# Varying a nanobody against ribosomal protein uL23

A phenylalanine one place from the C-terminus was the most distinctive residue of this site on large ribosomal subunit protein uL23 from Natranaerobius thermophilus. Both the framework and the binding loops (CDRs) of the starting nanobody gathered around it.

Target sequence: MDPRDVIIKPWITEQSTDQMEENKYTFVVAKDANKTQIKDAVQKLFGVKVKQVNTMNMKGKPKRLGIYQGKTPSWKKAIITLTDDSKAIDLFE

Starting nanobody: QLQLVESGGGLVQAGGSMRLSCAASRNVNINLFGWHRQAPGKQRELVAKISKRYIYYADSVKGRFTISRDNTKNTVYLQMNSLKVEDTAVYYCAARLYYEYLAYWGQGTQVTVSS

Predicted starting complex, target first:
């Protein structure tokens, strides 16, 4: 699977930015990607050394369109921990 | 649209110092500022980045360059000391807002270090 199909976009919040002090980076990833696929994709895409991948399935949020009530799509979050000797992920490209 | 305006580049002798500035056109909460550089014939590289609590430096500039930010002015600075000829490059400011997919980039400022 192409790494660009596995890693969709960085997830930038105050918490995820603070976690960079711990060599942690957060991404939105493909729903059907497993931890091994995510690790491989991150290492290939950014040229970094991955220590650990944690994933979460995030629920859609309620939203309203006129009289209809629905949810935004669910999504998969991945938190990537790099090894201590890895270079940082750029996050600007 | 957020615009970034760099200033402070120019010509400096090796061993000298120079400070780059980059001001954002809107008063918004910018999550990350970064400085990249591109030397002739080379790929653009990350030099430094800064958030509220986190600062990163490339190994090639540690101890010589200092990144800082003034959130009241939405401005990031790069203080460059002990400059070397190999620091010659176009330096680009970059910024990333919370929750936005793409980063914003400045047009770049030339830094030339002569021997």

Nothing here was measured: all structures and outcomes were computed predictions. Numbering is sequential along each chain and follows no antibody scheme.

That phenylalanine, target F92, lay against binder L32, H36, L46, K49, A94, A103 and W105. The site also included a target loop around I12, nearby K9, and a helix carrying E14, T17, D18, M20 and E21. Each design below made replacements in the binder and was compared with the baseline, the best design up to that point.

## 1. F33Y

The CDR1 replacement F33Y was predicted to be tolerated, and the baseline stayed as it was. Either ring only grazed target F92. Binder W105 gained a hydrogen bond to the backbone of that residue, without evident benefit.

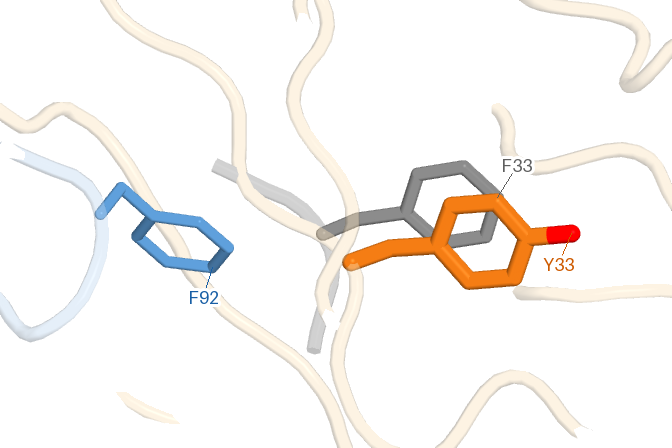
F33Y beside target F92, with the old side chain in gray, the new one in orange and the target in blue. Dashes in these pictures mark polar contacts in a single prediction; a bond that most other predictions lack is treated as absent in the text.

## 2. S51A and Y54A

With S51A and Y54A in CDR2, the modelled interaction got stronger, and both were carried forward. Binder A51 settled against target T17, which serine had hardly reached. Binder A54 kept the tyrosine's contacts with target M20 and E21 and added D18, which now hydrogen-bonded to the binder backbone at positions 52 and 54. Smaller side chains may have let CDR2 sit closer to the helix, though neither replacement was tested alone.

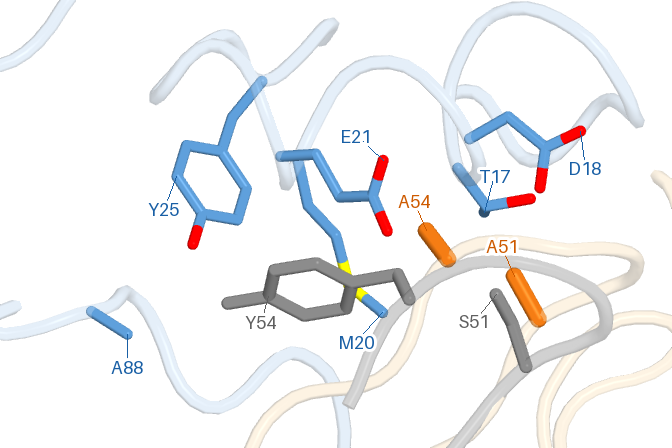
S51A and Y54A with target T17, D18, M20 and E21.

## 3. I55T and Y101S

Combining I55T in CDR2 with Y101S in CDR3 left the prediction about level, so neither was kept. Binder T55 made a backbone hydrogen bond to target E21, while S101 lost the tyrosine's contact with target K9. The effects may have been small, or may have cancelled.

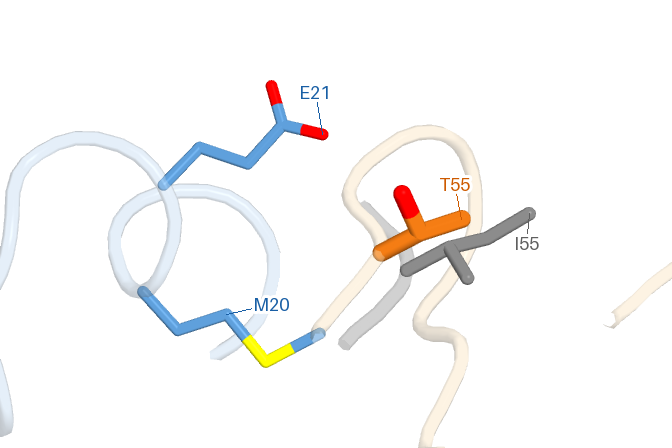
I55T near target M20 and E21.

## 4. N31V

N31V in CDR1 was predicted to boost binding greatly and joined the baseline. The asparagine had touched target I12 and T17, hydrogen-bonding to T17 and the T13 backbone. Valine gave up those bonds and packed against all three residues, while binder L32 gained contact with target T17. A compact nonpolar group probably suited this spot because burying an amide costs hydration that its hydrogen bonds do not always repay.

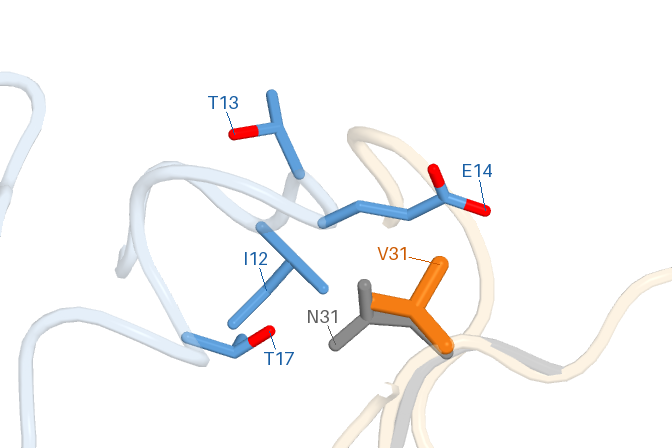
N31V among target I12, T13, E14 and T17.

## 5. Y101Q

Y101Q was predicted to be harmless, with no advantage to carry forward. Glutamine lay against target K9 as tyrosine had, suggesting that this contact did not need a ring.

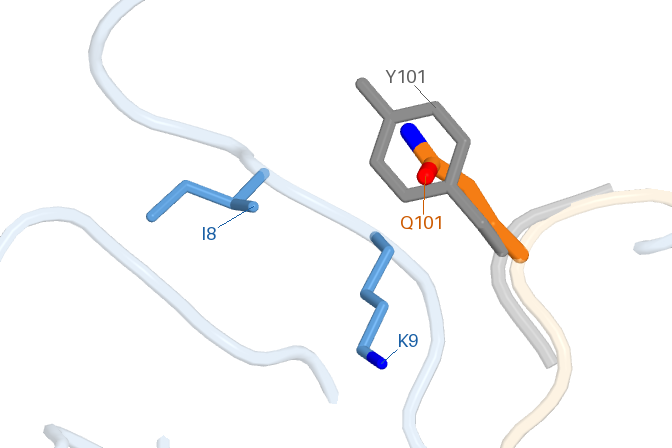
Y101Q beside target I8 and K9.

## 6. R96I

The CDR3 replacement R96I came out behind in the prediction and was dropped. Arginine had spanned target P10, I12 and F92 and hydrogen-bonded to the L91 backbone. Isoleucine touched only target L91 and F92, and binder Y99 lost its backbone hydrogen bond to target K9. The shorter, branched side chain apparently could not bridge the two parts of the site.

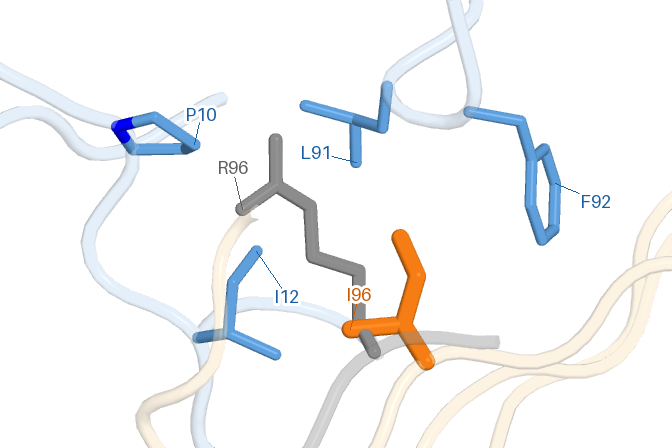
R96I with target P10, I12, L91 and F92.

## 7. K49N and Y99M

Together, K49N in CDR2 and Y99M in CDR3 made little predicted difference, and the baseline stood. Binder N49 lost the lysine's hydrogen bonds to the target backbone at I89 and D90 and only brushed M20 and F92. Binder M99 kept contact with target W11 and the main-chain hydrogen bond with I12, but lost T13 and K9. The contacts do not explain why these losses cost so little.

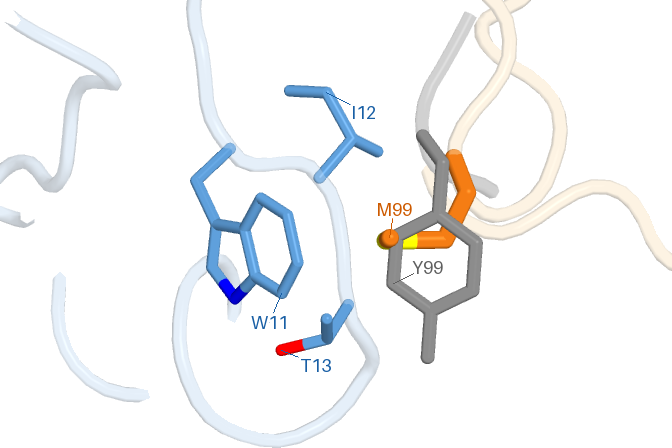
Y99M alongside target W11, I12 and T13.

## 8. F33I and Y101N

Pairing F33I with Y101N was predicted to diminish binding, so both were set aside. Binder residue 33 still skimmed target F92, and residue 101 still met target K9. Elsewhere, hydrogen bonds from binder Y98 to target E14 and from binder Y99 to target K9 disappeared. That suggests a shift in CDR3, which cannot be assigned to either replacement alone.

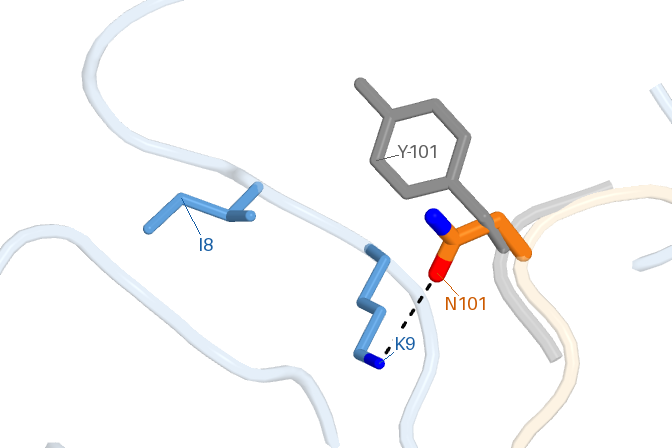
Y101N next to target I8 and K9.

## 9. Y98E and Y101D

Y98E and Y101D in CDR3 came out ahead in the prediction, and both entered the baseline. Binder D101 formed a salt bridge with target K9, where tyrosine had simply rested against it. Binder E98 stayed on target T13 and hydrogen-bonded to the backbone of E14. Charge pairing is a plausible reason for the gain, but the replacements were not separated and other contacts moved too: binder K52 lost its salt bridge with target E14, and binder V31 traded packing on target I12 and T17 for E14.

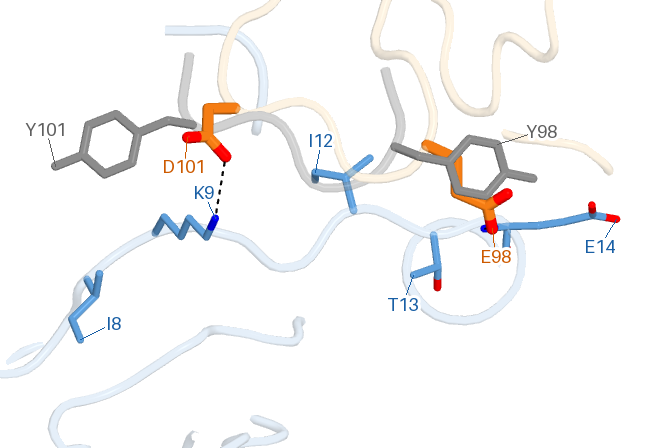
Y98E and Y101D with target K9, T13 and E14.

## 10. A94Y

A94Y, at the base of CDR3, was predicted to be severely damaging and was discarded. Alanine had fitted against target F92, whereas tyrosine found no stable target contact. Binder L32 also came away from target L91 and F92, and binder K49 lost its bond to the target D90 backbone. Most likely the large ring crowded the space that received the target's tail.

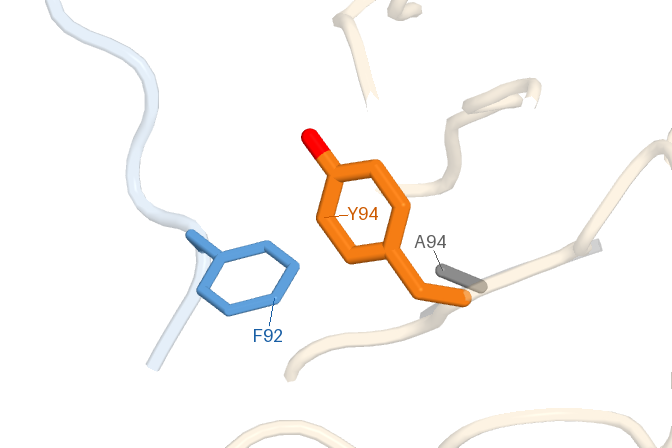
A94Y and target F92.

## 11. Y99F

The modelled interaction was essentially unchanged by Y99F, so tyrosine stayed. Phenylalanine preserved the packing on target W11 and T13 and the main-chain hydrogen bond with I12. The hydroxyl therefore seemed dispensable.

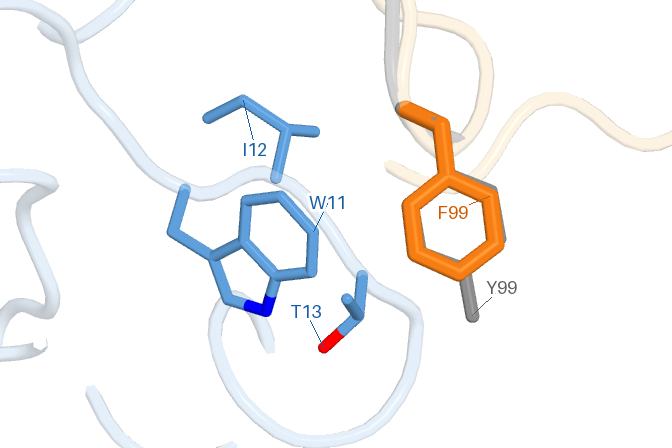
Y99F beside target W11, I12 and T13.

## 12. L97E

L97E in CDR3 came out level in the prediction and was not adopted. Both side chains made only glancing contact with target I12, which probably explains why a new charge mattered so little.

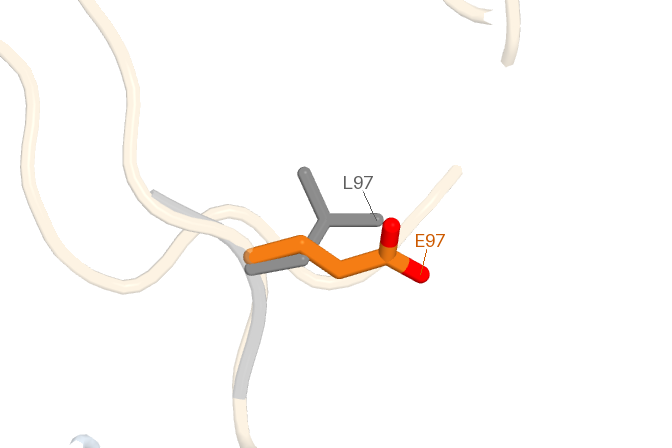
L97E, with no target residue close enough to be drawn.

## 13. E98D and D101Y

The modelled interaction got weaker with E98D and D101Y, and the baseline was retained. Restoring tyrosine at binder position 101 exchanged the salt bridge to target K9 for simple packing. The shorter binder D98 scarcely reached target T13 and lost the hydrogen bond to the E14 backbone. Either loss, or both, could have been responsible.

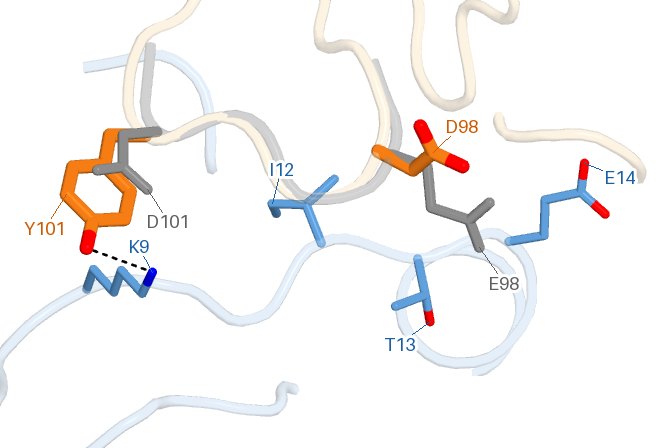
E98D and D101Y with target K9, I12, T13 and E14.

## 14. A51T and E100I

A51T in CDR2 with E100I in CDR3 was predicted to be harmful, and neither was kept. Binder T51 reached target M20 and hydrogen-bonded to D18, but the bonds from binder A54 to target D18 and from binder K49 to target D90 were lost. Binder position 100 went from marginal contact to none that persisted. Threonine's bulk may have disturbed the fit against the helix, although E100I could also have contributed.

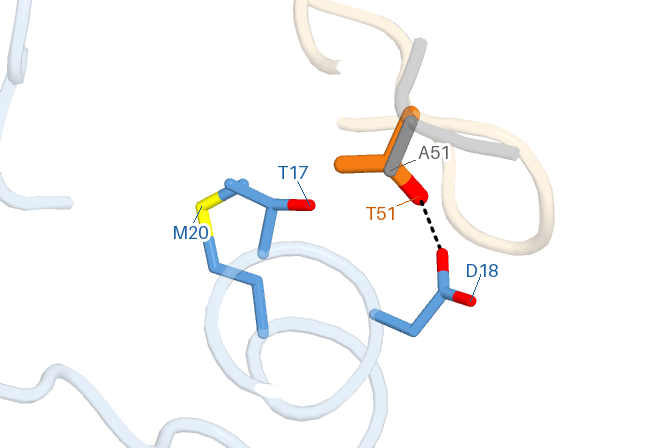
A51T near target T17, D18 and M20.

## 15. L32Y and F33M

The CDR1 pair L32Y and F33M fell far behind in the prediction and went no further. Binder Y32 touched the same target residues as leucine (T17, M20, L91 and F92), and M33 remained peripheral. However, binder H36 lost its packing on target D90, binder K49 its bond to that residue, and binder A51 its contact with target D18. The ring may have wedged the surfaces apart, or methionine may have altered the loop's support.

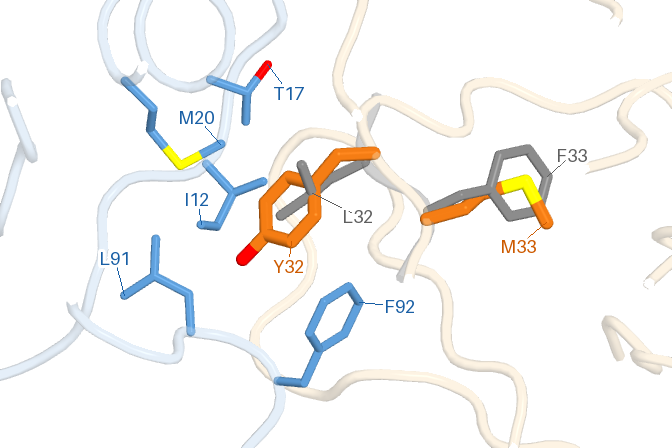
L32Y and F33M with target T17, M20, L91 and F92.

## 16. L32I and K49M

L32I and K49M were predicted to be tolerated together, leaving the baseline in place. Binder I32 kept target T17 and F92 but lost M20 and L91. Binder M49 lacked the lysine's hydrogen bonds, yet covered target M20, L91 and F92, so nonpolar packing may have compensated.

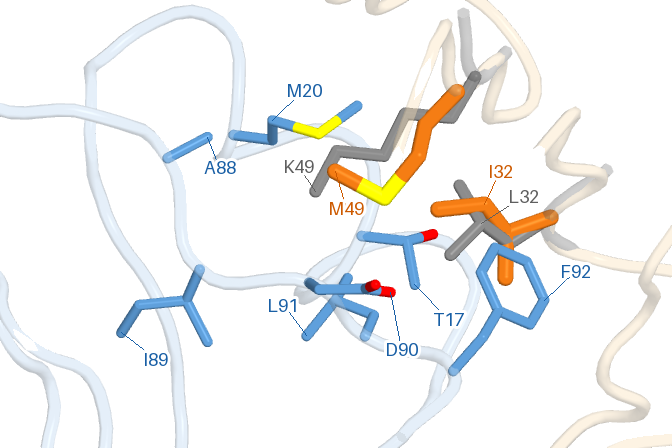
L32I and K49M among target T17, M20, D90, L91 and F92.

## 17. R96F

Predicted binding held steady with R96F, and arginine was retained. Phenylalanine could not hydrogen-bond to the target L91 backbone, but it lay against I12, L91 and F92. Set beside R96I, this suggests that reaching target I12 mattered more than the charge or the hydrogen bond.

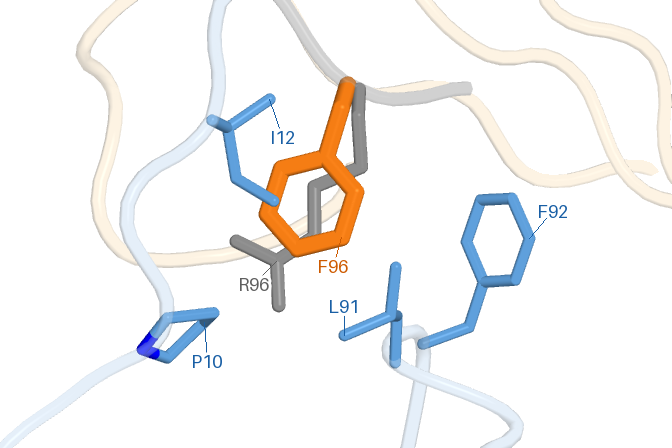
R96F with target P10, I12, L91 and F92.

## The best design and what the target favors

Design 9 was the best overall and came out far ahead of the start in the prediction. It carried N31V, S51A, Y54A, Y98E and Y101D, and its interface was modelled with confidence.

Final nanobody: QLQLVESGGGLVQAGGSMRLSCAASRNVNIVLFGWHRQAPGKQRELVAKIAKRAIYYADSVKGRFTISRDNTKNTVYLQMNSLKVEDTAVYYCAARLEYEDLAYWGQGTQVTVSS

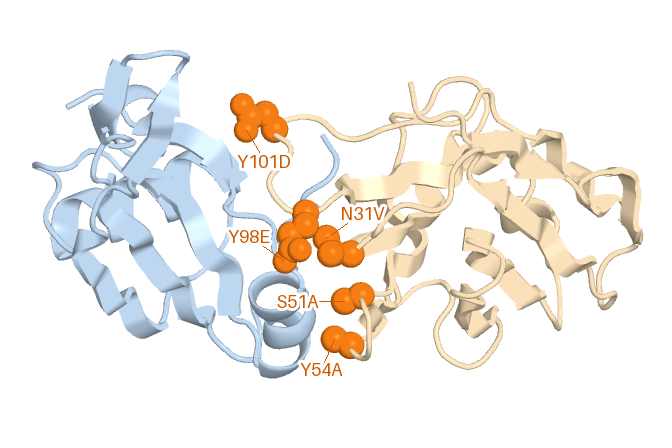
The final complex, with the target in pale blue, the binder in pale orange and side chains that differ from the start as orange spheres.

The predictions favored a close-fitting pocket for target F92, lined by binder L32, H36, K49, A94, R96, A103 and W105. They preferred a small residue at 94 and one with reach, arginine or phenylalanine, at 96. The better designs kept an aliphatic residue at 32, while position 49 was more forgiving.

Along the target helix, they favored compact nonpolar side chains: valine at binder position 31, the clearest single gain, and alanines at 51 and 54 as a pair. In CDR3, they favored E98 together with D101, facing the target E14 backbone and target K9 respectively. Binder position 99 kept its main-chain bond to target I12 with every side chain tried.

The changes to avoid, according to the predictions, were above all tyrosine at 94 and L32Y with F33M. Isoleucine at 96 was also disfavored, as were the pairs F33I with Y101N, E98D with D101Y, and A51T with E100I.